# Designing a minibinder against a DUF2513 protein

The target is a DUF2513 domain-containing protein from Campylobacterales.

Target sequence: MKRDLDLIREIMLVLEDEMEYGKNFTSDKLFEIMQNKTLSLAKLTYHIGLLVEGNFIRAKELKTYSDGSIFTINTITSEGQDFLDTIRQKDTWEIVKENAVKIGGFTLPLIVELGKDYLKKQIGLIGL

Starting binder sequence: MSRYERIRERAEEFVRELAEESEDPELKEFLEEALVEIMEYIEEEMEKDPEIDEEDLYELARSYLRTMKYLFLEAAEEAQ

This is the structural model for those sequences.
């Protein structure tokens, strides 16, 4: 299953909007909010797993007998907040995504670094 | 009534709610089996941590049951 950068961004934006401090947020609720014609539960669950592995969110995983997983998400990490700060603006996201594709590969940390570099350029810090 | 029995009763009601959204009798039976699975897990968690919050366990049961419904429906679509 291929990494879907737009889905990763949308997951994080929904979590930012829906999560409350000190309360858990479950992956089935996320699916209810996000489901559409092309999103499967398997695809969503895979990308939640990538976000946990990347330390963008903290969650407890319950594996089912039928090879599904349920995530109980409890925190967006500081790394996840950095990601959100970088990609919240759609114009920034499109530029970062285009640059990541041009170099033939990407990781979530690389996406954050590209976004930080772009934002610094926009406010003139790189020119100093 | 024990915490376990309260959670089980609420989860049983949720199974009925989920099953009413579909006319497929196999879904209800599938969810009843899923209920057994999650209640066994919850019982184990309560033994490990007697102070664990009852509402957190109920939310886990709801999440598990709804996830299993989605898995059932996706499998049924792929079989068509």
């Amino acid at each position: 299953m291929k990494r879907d950068l737009d889905l990763i961004r949308e997951i994080m934006l929904v979590l930012e909007d829906e999560m409350e401090y000190g309360k858990n947020f479950t992956s089935d609720k996320l699916f209810e909010i996000m489901q559409n014609k092309t999103l499967s539960l398997a695809k969503l669950t895979y990308h939640i797993g990538l976000l946990v592995e990347g330390n963008f969110i903290r969650a407890k995983e319950l594996k089912t007998y039928s090879d599904g997983s349920i995530f109980t998400i409890n925190t967006i990490t500081s790394e996840g907040q950095d990601f959100l700060d970088t990609i919240r603006q759609k114009d920034t996201w499109e530029i970062v995504k285009e640059n990541a594709v041009k170099i033939g590969g990407f990781t979530l940390p690389l996406i954050v670094e590209l976004g930080k570099d772009y934002l610094k350029k926009q406010i003139g810090l790189i020119g100093l | 009534m024990s915490r376990y029995e309260r959670i089980r009763e609420r989860a049983e009601e949720f199974v009925r709610e989920l099953a009413e959204e579909s006319e497929d009798p196999e879904l209800k039976e599938f969810l009843e089996e899923a209920l057994v699975e999650i209640m066994e897990y919850i019982e184990e968690e309560m033994e490990k941590d007697p102070e664990i919050d009852e509402e957190d366990l109920y939310e886990l049961a709801r999440s598990y049951l709804r996830t299993m419904k989605y898995l059932f429906l996706e499998a049924a679509e792929e079989a068509q």

Every structure and outcome here is computed by a predictive model rather than measured.

## The target's strands and the loop between them

I'd call the first binder mutant, Y64->S + Y70->K, a heavy loser for predicted binding. In the starting design, binder Y64 rests on target T64 and I70, while binder Y70 lies against target F31. The mutant cannot be placed reliably on the target. Removing two aromatic rings probably costs packing surface, though their shares cannot be separated. The starting design remains the incumbent, the best so far and the parent of the next mutant.

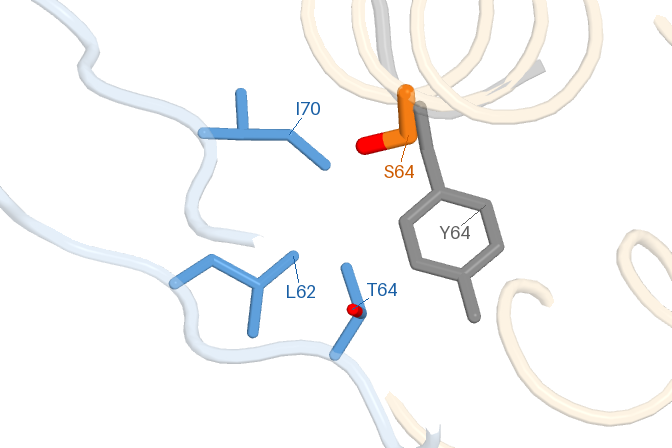
Y64->S, overlaid on the earlier pose, with the old side chain gray, the new one orange and target L62, T64 and I70 blue. These views use one predicted model apiece and draw its polar contacts as dashes; the text counts only contacts that most of the models share.

Per the model, Y64->V + T67->V probably impairs recognition of the target severely, so it is dropped. Both original residues sit on the binder's third helix and meet target I70. The mutant's placement is too uncertain to give new contacts, but the result suggests that simply offering small hydrophobic side chains is not enough here.

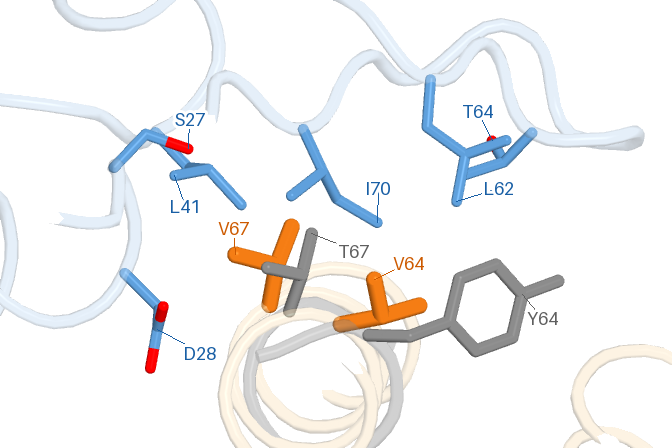
Y64->V + T67->V, overlaid on the earlier pose, with target D28, L62, T64 and I70.

If the binder undergoes D56->Y, its complex with the target is expected to form about as readily. Binder D56, early in the third helix, only grazes target N24, whereas the tyrosine reaches target strand residues K60 and T72. The added packing brings no evident benefit, and the incumbent keeps D56.

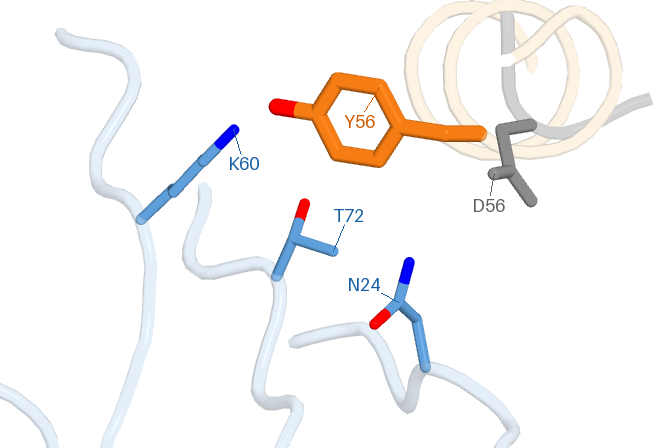
D56->Y with target N24, K60 and T72.

I'd rate E45->D + Y64->K a major loss for predicted binding, and the incumbent stands. Binder E45, on the second helix, has no stable target contact at this stage, while Y64 covers target T64 and I70. No dependable arrangement emerges for the mutant. Trading a broad ring for a flexible, charged chain is the likelier cause, although that edit is not tested alone.

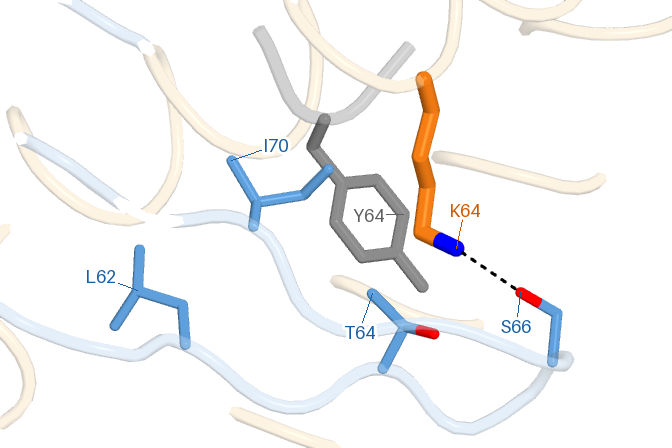
Y64->K with target L62, T64, S66 and I70.

According to the model, M68->E probably enhances recognition, and this mutant becomes the incumbent. The third-helix methionine simply leans on target T64. Glutamate keeps that contact, packs against target Y65, and hydrogen bonds to target T64 and S66 and to the backbone of Y65 and S66. A carboxylate appears well suited to this cluster of hydroxyls and backbone amides. Binder F30 and E33 also gain packing on the loop, while binder E59 loses its salt bridge to target K29.

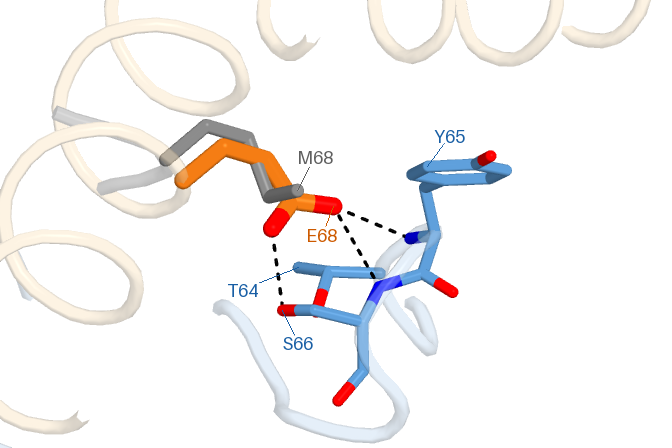
M68->E with target T64, Y65 and S66.

With E33->Y + E68->K, the complex is predicted to form far less readily, so neither edit is kept. Binder E33, on the second helix, hydrogen bonds to target Y65, and E68 holds target T64, Y65 and S66. Neither replacement keeps a lasting contact, and binder F30 loses its packing on the loop too. Lysine's charged amine cannot accept hydrogen bonds, which plausibly accounts for much of the damage.

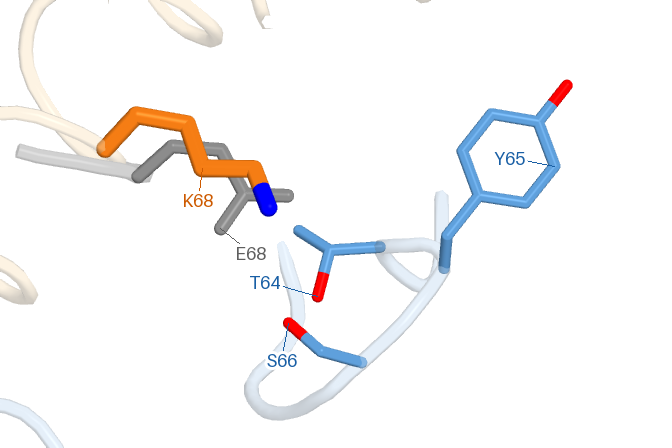
E68->K with target T64, Y65 and S66.

## Around target L62, L41 and F31

I'd call L60->V + L71->I a winner for predicted binding, and both third-helix edits pass into the incumbent. Binder L60 packs against target L62, while the shorter valine only skims target L62, I70 and T72. Binder position 71 switches from target L41 to S66. Elsewhere, binder E59 regains its salt bridge to target K29, and binder S63 meets target I70. The gain may come from the helix seating differently, but neither edit can take sole credit.

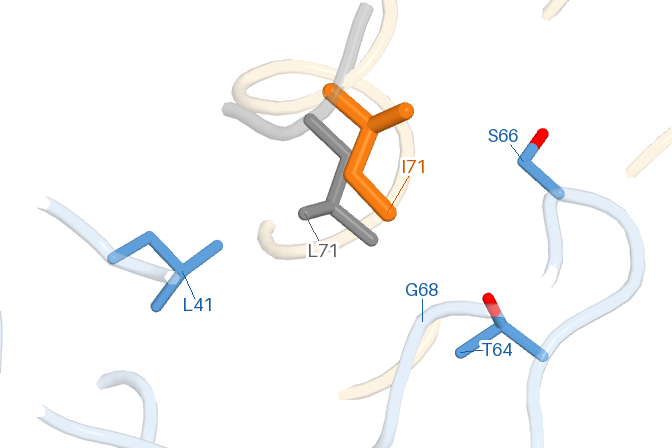
L71->I with target L41, T64, S66 and G68.

Per the model, D56->N + Y70->I probably impairs recognition, and the incumbent is unchanged. Binder position 56 brushes target N24 either way. Isoleucine at binder position 70 preserves packing on target F31 and L41 but lacks the hydroxyl that bonds to target E32. Binder E68 also swaps its hydrogen bond to target T64 for bonds to the loop backbone. The missing hydroxyl is one possible cause.

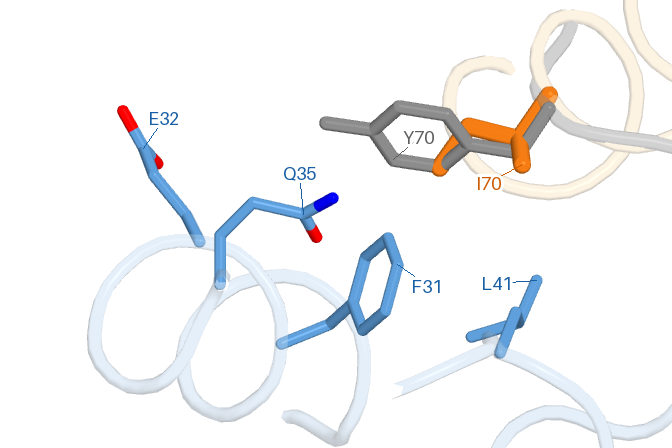
Y70->I with target F31, E32, Q35 and L41.

If the second helix takes F30->L + Y41->R, the modelled complex forms about as readily. Binder position 30 moves from a faint contact with target S66 to packing on Y65, while arginine gives up most of the tyrosine's contact with target L62. More binder residues gather on target Y65, but binder Y70 leaves target L41. Gains and losses may cancel, and neither edit is carried forward.

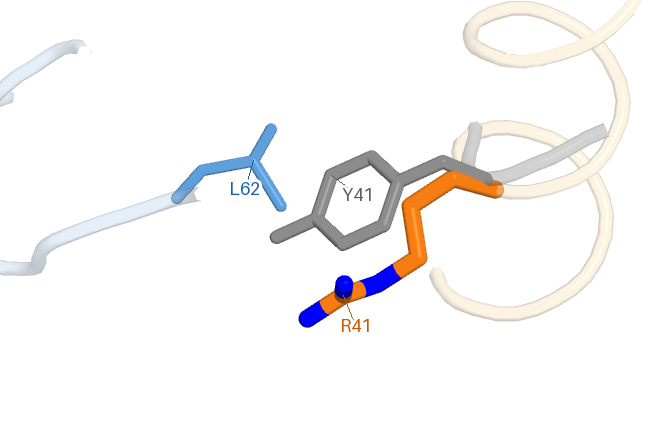
Y41->R with target L62.

I'd judge E59->N + I71->H a loser for predicted binding, so it is set aside. Neutral asparagine cannot keep binder E59's salt bridge to target K29 and only grazes target N24 and T26. Histidine retains binder I71's contact with target S66 and adds T64, while binder E68 loses its hydrogen bond to that threonine. Either the lost charge pair or the rearranged loop contacts could be responsible.

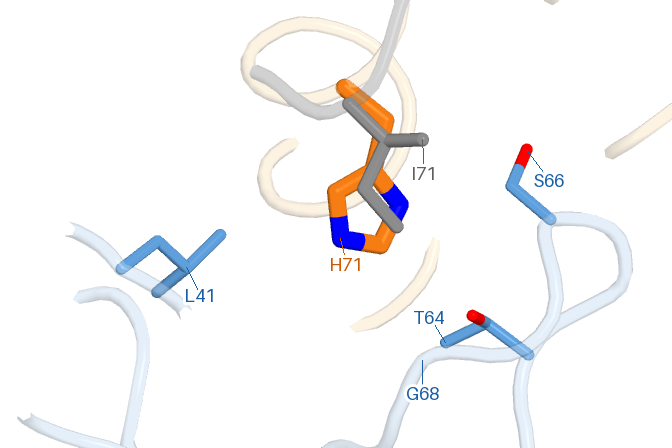
I71->H with target L41, T64, S66 and G68.

The model suggests that Y41->H probably leaves recognition intact. Histidine lies against target L62 as the tyrosine does, so a smaller, more polar ring seems adequate at this second-helix position. The incumbent retains Y41.

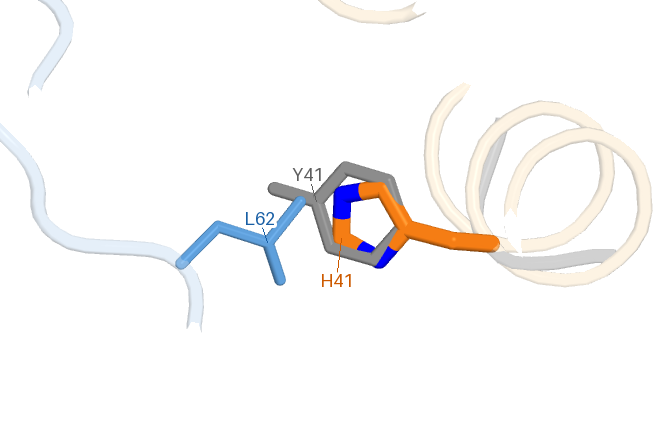
Y41->H with target L62.

## The middle of the binder's third helix

After S63->T + I71->K, the complex is expected to form less readily, and the incumbent stays. Threonine keeps binder S63's packing on target T26, D28 and I70 but loses the hydrogen bond to D28, perhaps because its methyl group restricts where the hydroxyl can point. Lysine reaches target L41 and bonds to S66. Binder E59 also loses its salt bridge, and binder Y64 its contacts with target L62 and Y65, so the cause may be spread across several positions.

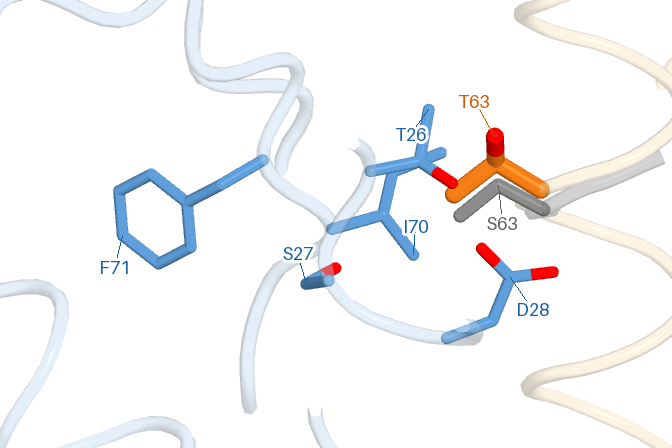
S63->T with target T26, S27, D28 and I70.

I'd call Y41->F + Y64->G a loser by a wide margin for predicted binding, and it is discarded. Phenylalanine preserves binder Y41's packing on target L62. Glycine, however, gives up binder Y64's packing on target L62 and T64 and its bond to the Y65 backbone, leaving only a trace of contact with target I70. Glycine also tends to destabilize helices, making it the stronger suspect.

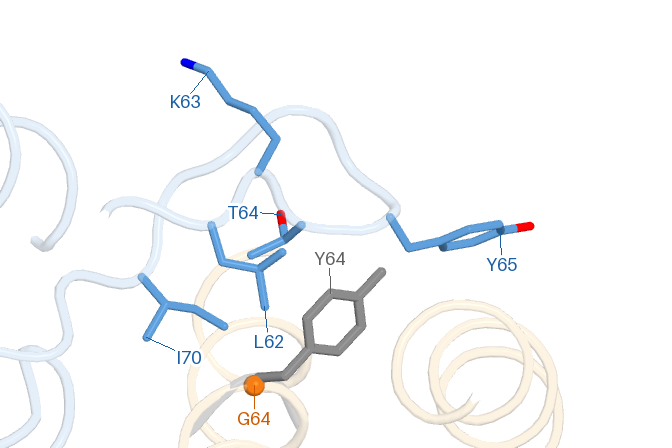
Y64->G with target L62, T64, Y65 and I70.

Per the model, I38->T + E68->P probably impairs recognition greatly, so the incumbent holds. Binder position 38, on the second helix, loses only a marginal contact with target L62. Proline erases binder E68's hydrogen bonds to target T64 and S66 and scarcely reaches the latter. It may also distort the helix, which would fit binder Y64 losing its backbone bond to target Y65 and binder Y70 leaving target L41.

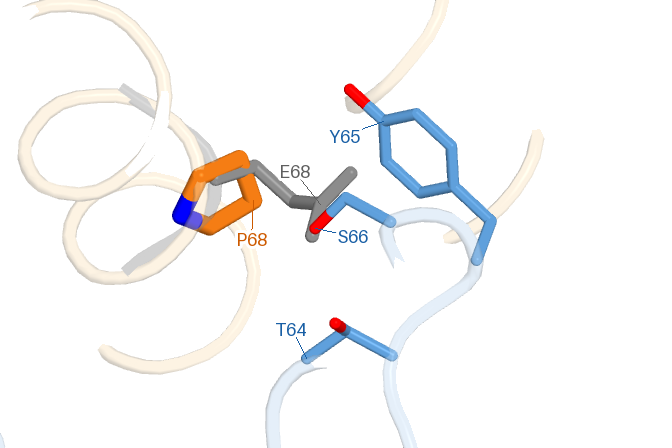
E68->P with target T64, Y65 and S66.

## The target's charged helix and Y65 loop

If the binder undergoes E33->K + R66->N, its complex is predicted to form more readily, and both edits enter the incumbent. Binder position 33 has no stable target contact before or after. On the third helix, asparagine trades R66's salt bridge with target D28 for hydrogen bonds to D28 and E32. Binder R62 takes over the salt bridge and bonds to target T26, despite coming near the positive target K29. This wider polar network may explain the gain, though a longer-range charge effect from binder K33 cannot be excluded.

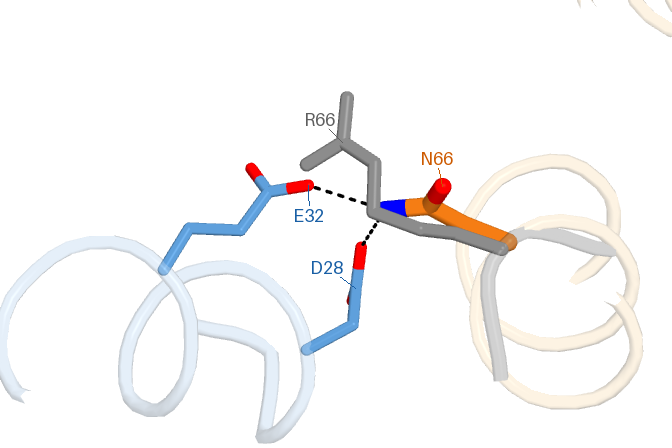
R66->N with target D28 and E32.

I'd call E37->I neutral for predicted binding. Both side chains reach from the second helix to rest on target Y65, suggesting that this contact does not need a charge. Binder E68 exchanges its bond to target T64 for one to the Y65 backbone. The incumbent keeps E37.

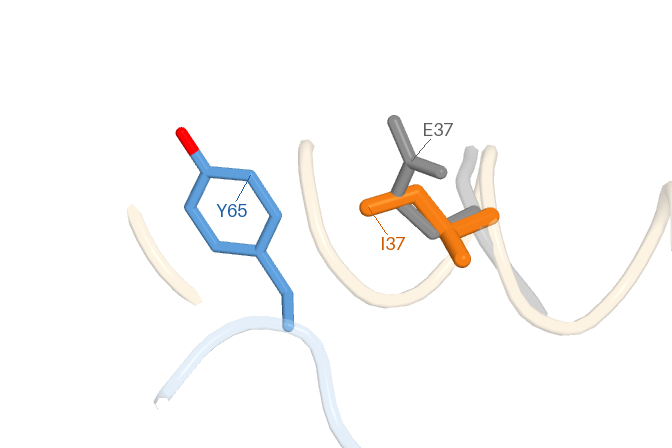
E37->I with target Y65.

In the model, Y70->I + I71->R probably leaves recognition much as it is, and neither edit is adopted. Binder position 70 loses its hydrogen bond to target E32 but keeps target F31 and picks up L41. Arginine bonds to the side chain and backbone of target S66 and lies against G68, while binder F30 and K33 settle on the same loop. These additions may offset the lost hydroxyl.

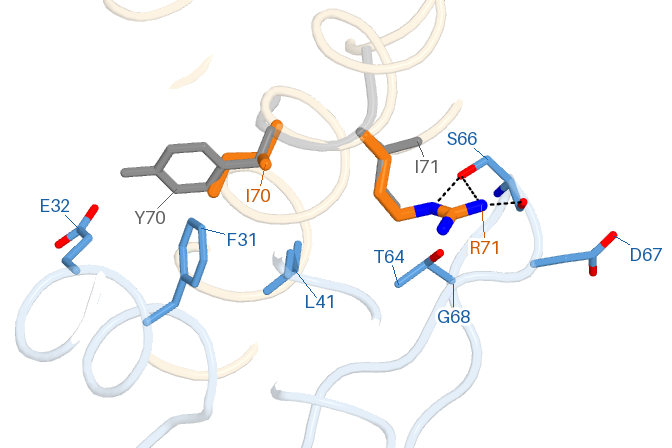
Y70->I + I71->R with target F31, E32, L41, S66 and G68.

With E59->R + R62->A, the complex is expected to form less readily, leaving the incumbent in place. Reversing the charge at binder position 59 removes the salt bridge to target K29, and alanine removes binder R62's links to target T26 and D28. Neither new residue engages the target steadily. Matching this helix's charges appears to matter, although the two losses cannot be weighed separately.

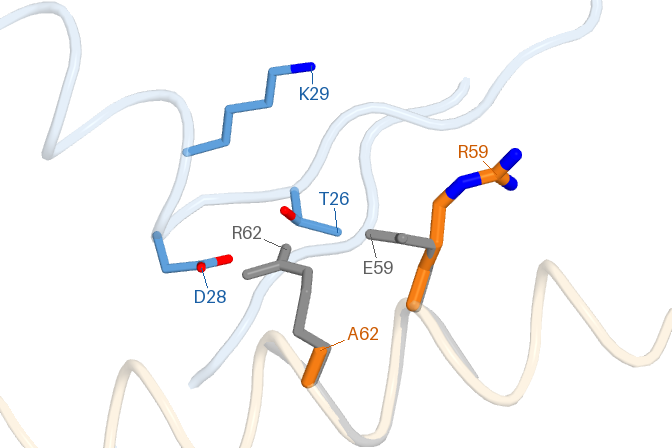
E59->R + R62->A with target T26, D28 and K29.

## The whole interface

The best design carries E33->K + L60->V + R66->N + M68->E + L71->I. Its predicted binding is far better than the starting design's, and its interface is modelled with confidence.

Final binder sequence: MSRYERIRERAEEFVRELAEESEDPELKEFLEKALVEIMEYIEEEMEKDPEIDEEDLYEVARSYLNTEKYIFLEAAEEAQ

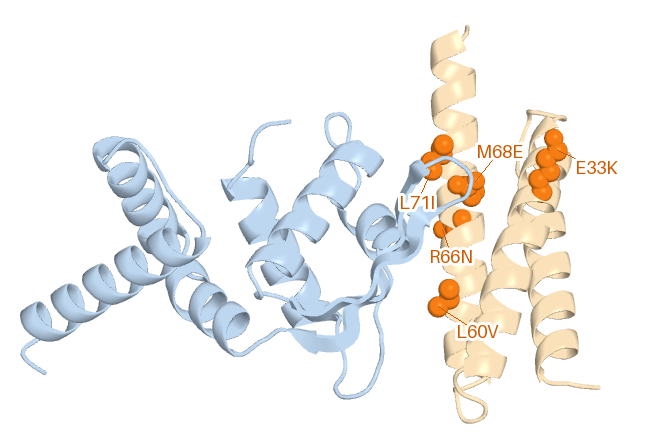
The final complex, with the target pale blue, the binder pale orange and side chains that differ from the start as orange spheres.

The predictions favor a binder whose third helix carries most of the interface. Binder Y64 supplies an aromatic ring over target L62 and T64, with binder T67 nearby on target I70. Binder E68 accepts hydrogen bonds from target T64 and S66, and is the only improvement traced to a single edit. Binder Y70 combines packing on target F31 with a bond to E32.

Around the target's charged helix, the predictions favor complementary polar groups: binder E59 opposite target K29, binder R62 and S63 opposite target D28, and binder N66 between target D28 and E32. The branched hydrophobic residues V60 and I71 are favored as a pair in the binder. Its second helix looks more forgiving, tolerating isoleucine at 37 and histidine at 41.

The main things to avoid are small or non-aromatic residues at binder position 64 and lysine or proline at 68, since every large predicted loss includes one of these. Removing the acid at 59 or putting threonine at 63 also accompanies weaker predicted binding. All of these warnings are inferred from paired edits.